Target, a DNA packaging protein from Eubacteriales: MIITLEEAKNLLRVDFEEDNGLIQTLINTIPQYLENKTGRPWDTDVINPLVKTLAGFLLKSWYDGSTPQLEKTIENIIATLTPMAR

Starting binder, a nanobody numbered sequentially along its chain: DVQLVESGGGLVQPGGSLRLSCAASGRTFSPVVMGWFRQAPGKAREFVVAILGRDGKYDAVSLEGRFTISRDNAKNTVYLQINSLRPEDTAVYYCASTNTPIEAPEGFEDAADYWGQGTLVTVSS

Predicted structure:
């Protein structure tokens, strides 16, 4: 698992339970989103630390709303994870 | 599968207010995007309001802020508050949702996985 509900709530600074379902739905989309963007799975036995960092940025973007800086950071990390063959 | 059920439609007077509800059922997780579209007789379906993530609220500019969306994530329910009702607001109002994250409402209609059957709002002239 790339990120847990507890880790996500701490990162998003959410200390109430009403949004647990919403946050969990966002968490559940991350593995397929990353596989679609990069061409390989990342939800493996050992989680790449950069992938966990990216998951946190995706959650902030989707839950709190994005900024141009956050979008750029997400794009750059995805490009780093994606195979270089073109 | 998720099912969306709208309620709260009916006949109202001009200048009145109405609150529509849309409940999502069938799964334990809350939809990521929920919102409302409407279709007046003889017109194309048009975007009304959406809520993205926690509280990213968006409305069609042409509606002049008369339409307000809110959600109750514990109940997987979204509400549409319609104020200062006008005869041109007469339409079938559709709830829509998706579990696919989007950053802005422009892609919502194409990304929507689930649509309700609609609830009719009639504003008398």
């Amino acid at each position: 698992m790339i990120i847990t509900l507890e880790e996500a709530k701490n990162l998003l600074r959410v200390d109430f339970e009403e949004d647990n379902g919403l946050i969990q739905t966002l968490i559940n989309t991350i593995p397929q989103y990353l596989e679609n963007k990069t061409g390989r799975p990342w939800d493996t036995d050992v989680i790449n630390p950069l992938v966990k960092t990216l998951a946190g940025f995706l959650l902030k973007s989707w839950y709190d709303g994005s900024t141009p800086q956050l979008e750029k950071t997400i794009e750059n990390i995805i490009a780093t994870l994606t195979p270089m063959a073109r | 599968d998720v099912q969306l059920v709208e309620s709260g439609g009916g006949l109202v007077q001009p200048g009145g207010s109405l609150r529509l509800s849309c409940a999502a059922s069938g799964r334990t997780f809350s939809p990521v995007v929920m919102g409302w579209f409407r279709q007046a007789p003889g017109k194309a379906r048009e975007f009304v309001v959406a809520i993205l993530g926690r509280d990213g609220k968006y409305d069609a500019v042409s509606l002049e802020g008369r339409f307000t969306i809110s959600r109750d994530n514990a109940k997987n329910t979204v509400y549409l508050q319609i104020n200062s009702l006008r005869p041109e607001d007469t339409a079938v109002y559709y709830c829509a949702s998706t579990n696919t994250p989007i950053e802005a409402p422009e892609g919502f209609e194409d990304a929507a996985d689930y649509w309700g059957q609609g609830t009719l709002v009639t504003v008398s002239s």

The site was largely helical, with a hydrophobic patch (target Leu22, Leu26, Trp62 and Tyr63) bordered by threonines and by acidic Asp19, Asp64 and Glu71. The binder's CDR1 loop lay against Leu22, Thr25 and Leu26, CDR2 against Tyr63 and Asp64, and CDR3 mainly against Leu26, Thr29 and Trp62. All structures and outcomes here were computed, and none was confirmed by experiment.

## Round 1: position 53

In silico, changing glycine 53 to lysine sharply lowered affinity for the target. Binder Gly53 had grazed target Leu22, Trp62 and Tyr63, and the variant could not be placed reliably. A long, charged side chain probably found no room there.

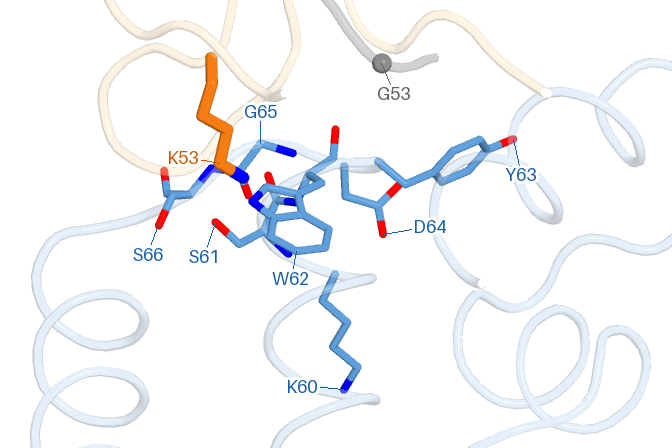
Glycine 53 (old, gray) to lysine (new, orange), overlaid on the earlier pose near target Trp62 and Tyr63 (blue). Each close-up shows one of several predicted models, with close polar atoms joined by dashes; the text follows the consensus of the predictions, so the two can differ.

## Round 2: position 103

Glutamate 103 to arginine left the binder's predicted hold looser than that of the working design, still the starting sequence. Binder Glu103 had sat near the like-charged target Glu71, so reversing its charge might have helped. The variant's placement was uncertain, and the contacts did not explain the loss.

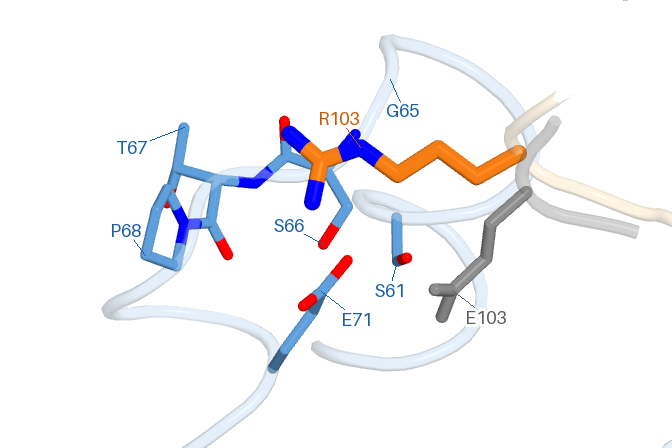
Glutamate 103 to arginine, overlaid near target Glu71.

## Round 3: positions 30 and 32

Serine 30 to lysine with valine 32 to leucine greatly reduced modelled binding. The original pair had rested on target Leu22, Thr25 and Leu26. No dependable pose emerged, and either larger side chain may have crowded this helix.

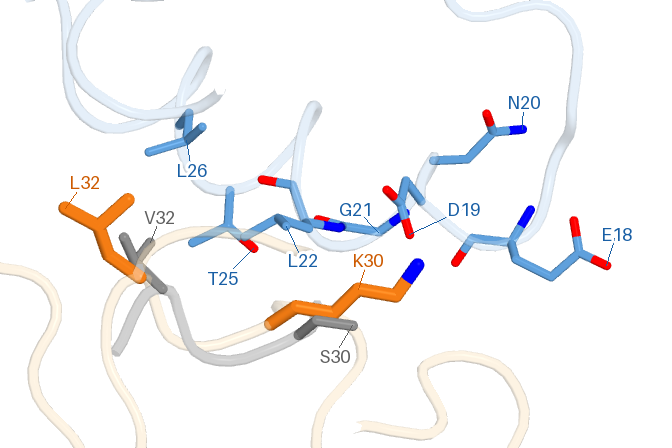
Serine 30 to lysine and valine 32 to leucine, overlaid near target Leu22, Thr25 and Leu26.

## Round 4: positions 30 and 32

Serine 30 to histidine and valine 32 to proline came next, giving a much looser predicted binder. The backbone of binder Ser30 had hydrogen-bonded to target Thr25. The pair may have disturbed that arrangement, but the modelled complex was too uncertain to tell.

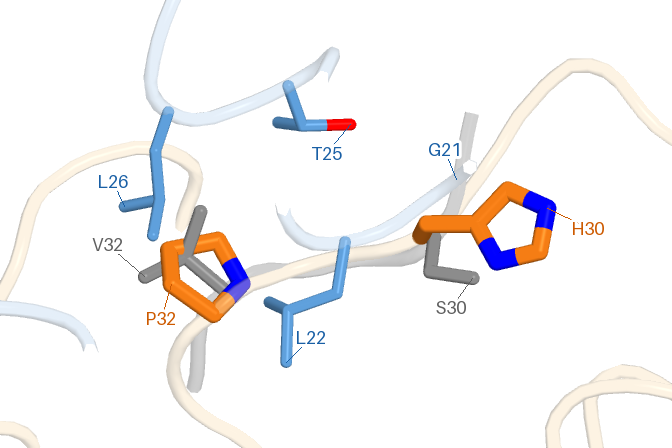
Serine 30 to histidine and valine 32 to proline, overlaid near target Leu22 and Thr25.

## Round 5: position 54

Built into the working design, arginine 54 to methionine greatly loosened computed binding. The arginine had leaned on target Tyr63, bonded to its backbone and formed a salt bridge with Asp64. Methionine gave no trustworthy pose, suggesting that the positive charge mattered.

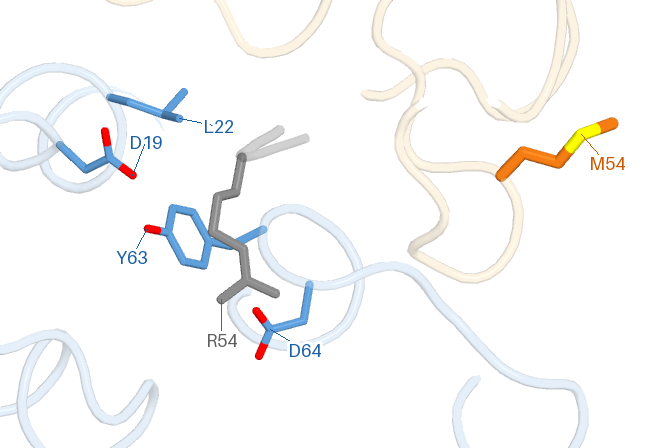
Arginine 54 to methionine, overlaid near target Tyr63 and Asp64.

## Round 6: positions 55 and 56

In silico, aspartate 55 to arginine with glycine 56 to arginine raised affinity substantially, and both entered the working design. Neither original residue had made steady contact. Binder Arg55 formed a backbone hydrogen bond with target Tyr63 and took over the salt bridge to Asp64 from binder Arg54. Its neighbor Arg56 hydrogen-bonded to target Ser61, lay against Gly65 and paired with Glu71. The more positive loop plausibly complemented this acidic edge.

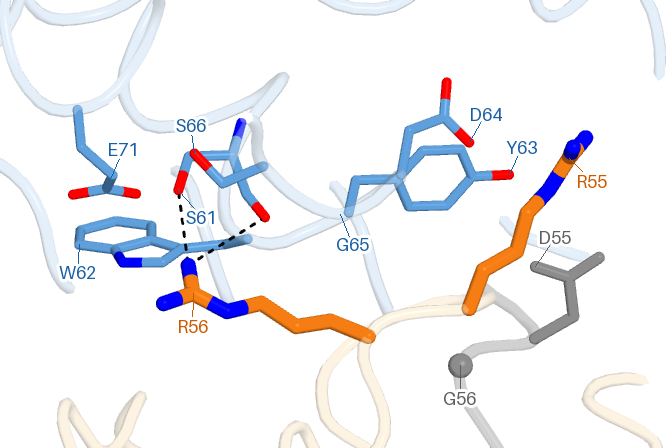
Aspartate 55 and glycine 56, each to arginine, near target Ser61, Asp64 and Glu71.

## Round 7: positions 32 and 101

Valine 32 to proline and proline 101 to valine left the predicted hold tighter, and both were kept. Binder Pro32 retained target Thr25 but released Leu26, while Val101 met Thr29 and Trp62 as the proline had. Binder Glu103 traded a salt bridge with target Lys37 for packing against Tyr33 and a hydrogen bond to Trp62. That shift may have outweighed packing lost at target Asp19 and Thr25, though neither change could be credited alone.

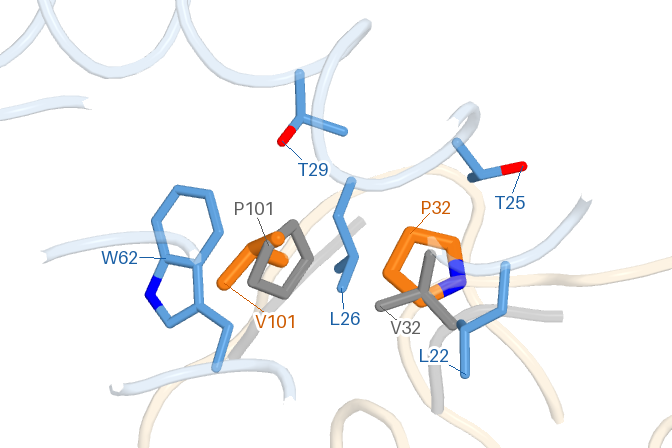
Valine 32 to proline and proline 101 to valine, near target Thr25, Thr29 and Trp62.

## Round 8: positions 30 and 53

The variant with serine 30 to proline and glycine 53 to alanine had far weaker computed binding than the working design. No reliable pose remained. Proline might have distorted the backbone beside target Thr25, or even alanine's methyl group might have crowded the hydrophobic patch.

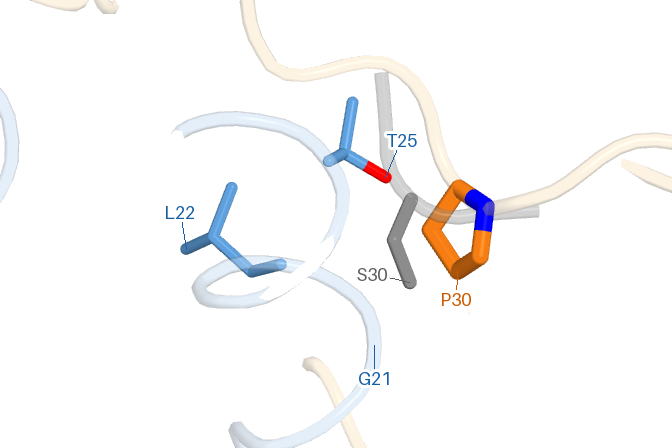
Serine 30 to proline, overlaid near target Gly21, Leu22 and Thr25.

## Round 9: position 52

Leucine 52 to glycine was evaluated, and the result was a far looser predicted binder. The leucine had rested against target Trp62, and without it the binder's placement became doubtful. Glycine presumably removed that hydrophobic support and made the loop more flexible.

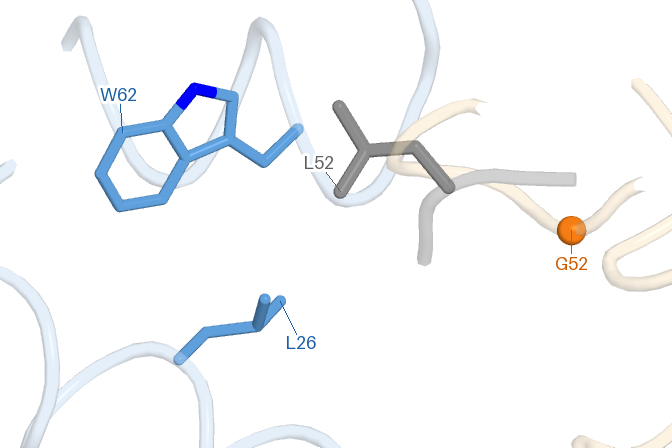
Leucine 52 to glycine, near target Leu26 and Trp62.

## Round 10: position 56

Introduced into the working design, arginine 56 to serine greatly loosened modelled binding. Serine merely brushed the target, losing the hydrogen bond to Ser61 and the salt bridge to Glu71. This single change isolated the value of binder Arg56, which probably lay in its reach and charge.

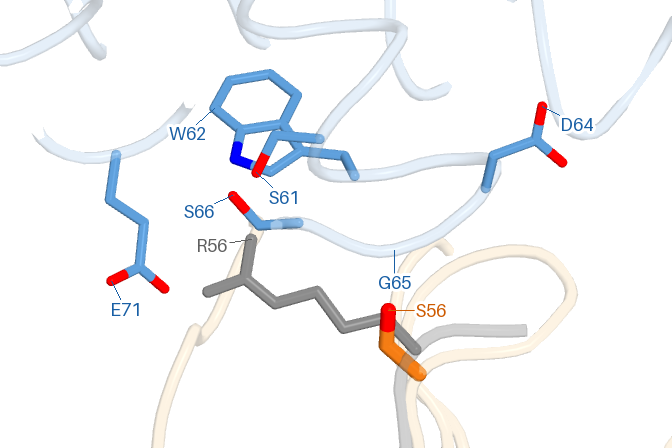
Arginine 56 to serine, near target Ser61, Gly65 and Glu71.

## Round 11: positions 52 and 53

In silico, leucine 52 to tyrosine with glycine 53 to asparagine lowered affinity steeply. Both changes added bulk and polarity beside target Trp62. Crowding was a plausible cause, although no convincing pose was available to show it.

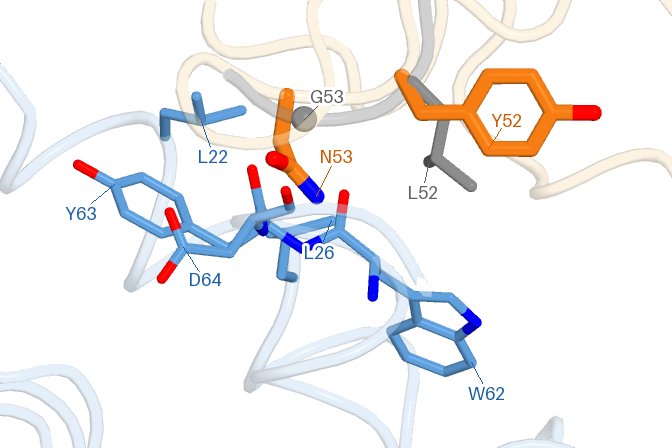
Leucine 52 to tyrosine and glycine 53 to asparagine, overlaid near target Trp62 and Tyr63.

## Round 12: positions 30 and 101

Serine 30 to isoleucine and valine 101 to proline left the predicted hold looser. Binder Ile30 only skimmed target Leu22 and lacked the backbone bond to Thr25. Binder Pro101 kept valine's partners, but Glu103 left target Tyr33 and Trp62 for Lys37. Either loss could have outweighed the packing regained at target Thr25 and Leu26.

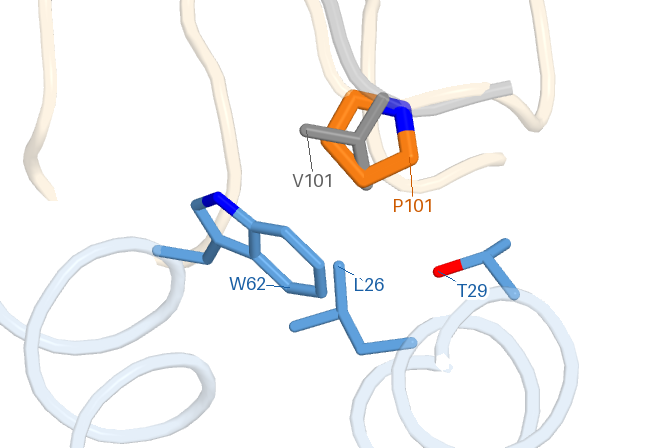
Valine 101 to proline, near target Thr29 and Trp62.

## Round 13: position 32

The effect of proline 32 to methionine was a large reduction in computed binding. Methionine exchanged target Thr25 for Leu26, Thr29 and Trp62, apparently at the expense of CDR3. Binder Val101 shifted from target Thr29 to Tyr33, and binder Glu103 lost its contacts with Tyr33 and Trp62.

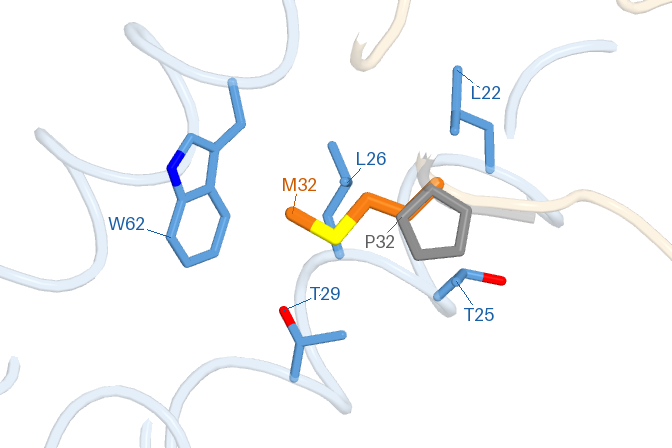
Proline 32 to methionine, near target Leu26, Thr29 and Trp62.

## Round 14: position 53

Glycine 53 to valine was tested, giving a much looser predicted binder. Despite the hydrophobic surroundings of target Leu22, Leu26, Trp62 and Tyr63, the variant found no settled pose. As with the other replacements here, the site seemed to need glycine's small size or backbone freedom.

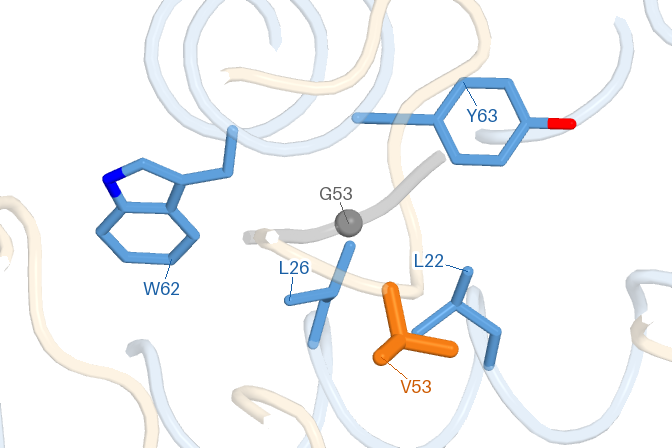
Glycine 53 to valine, overlaid near target Leu22, Leu26, Trp62 and Tyr63.

## Round 15: position 54

Engineered into the working design, arginine 54 to lysine tightened predicted binding and was carried forward. The arginine had by then paired with target Asp19. Lysine preserved that salt bridge, along with the packing and backbone bond at Tyr63, so the contacts left the gain unexplained.

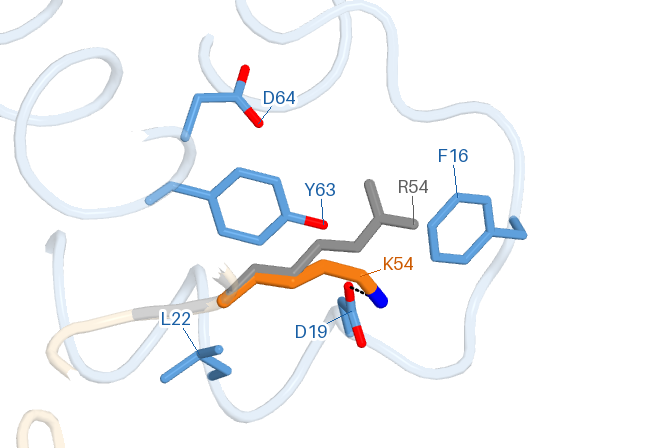
Arginine 54 to lysine, near target Asp19 and Tyr63.

## Round 16: positions 52 and 56

In silico, leucine 52 to phenylalanine with arginine 56 to serine lowered affinity sharply. Phenylalanine scarcely met target Trp62, and serine again forfeited Ser61 and Glu71. Binder Arg55 and Glu103 also lost hydrogen bonds. Serine alone had been costly in round 10, so phenylalanine's share remained unclear.

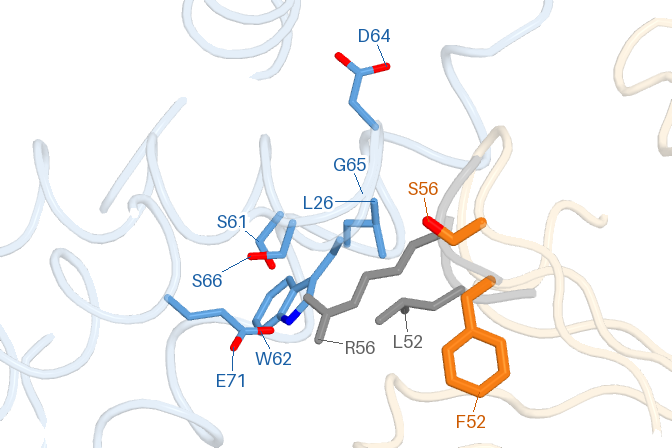
Leucine 52 to phenylalanine and arginine 56 to serine, near target Trp62 and Glu71.

## Round 17: positions 30 and 107

Serine 30 to histidine and glycine 107 to aspartate left the predicted hold about as it was, and neither was kept. Binder His30 lost target Leu22 but maintained contact with Gly21 and the backbone bond to Thr25, which may explain the tolerance. Binder position 107 made no steady contact in either form.

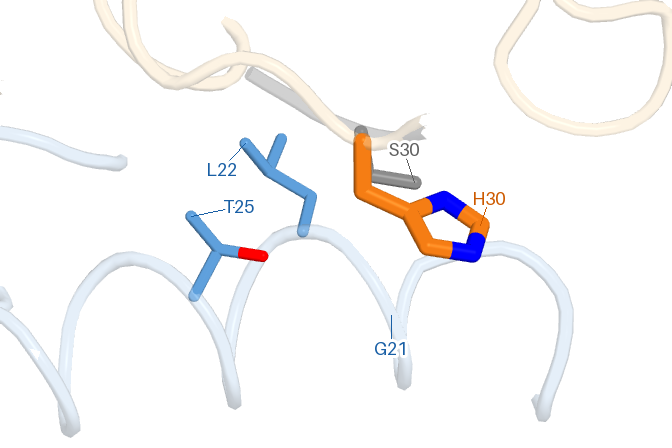
Serine 30 to histidine, near target Gly21, Leu22 and Thr25.

## The final design

The best design came from round 15: DVQLVESGGGLVQPGGSLRLSCAASGRTFSPPVMGWFRQAPGKAREFVVAILGKRRKYDAVSLEGRFTISRDNAKNTVYLQINSLRPEDTAVYYCASTNTVIEAPEGFEDAADYWGQGTLVTVSS

It carried the new residues Pro32, Lys54, Arg55, Arg56 and Val101, and was predicted to bind far more tightly than the starting design, through a confidently modelled interface.

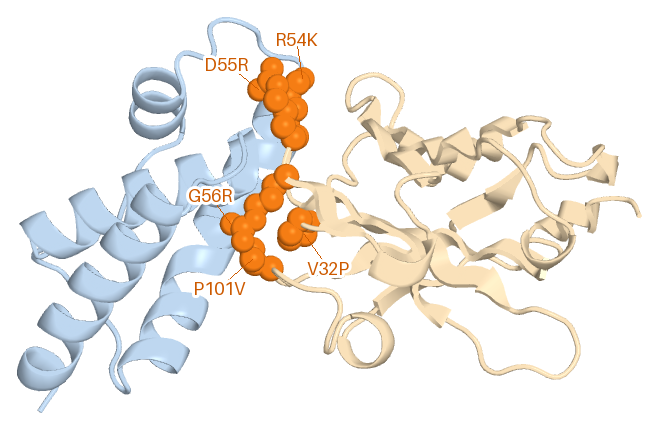
The final complex, with the target pale blue, the binder pale orange and the changed side chains as orange spheres.

Above all, the predictions favored a positively charged CDR2 facing the target's acidic residues: binder Lys54 against Asp19, Arg55 against Asp64 and Arg56 against Glu71, with backbone hydrogen bonds to target Tyr63. Beside these, they favored leucine at binder position 52 against target Trp62, and glycine at 53. In the other loops, they preferred a residue at 30 that kept the backbone bond to target Thr25, and the compact pair Pro32 and Val101, which accompanied the contact of binder Glu103 with target Tyr33 and Trp62.

The predictions argued against adding a side chain at 53, replacing Leu52 with glycine, removing the charge at 54 or 56, and placing methionine at 32 or arginine at 103. Context also appeared to matter: His30 and Pro32 fared badly together in the starting design, yet were tolerated together in a later one that carried the more positive CDR2.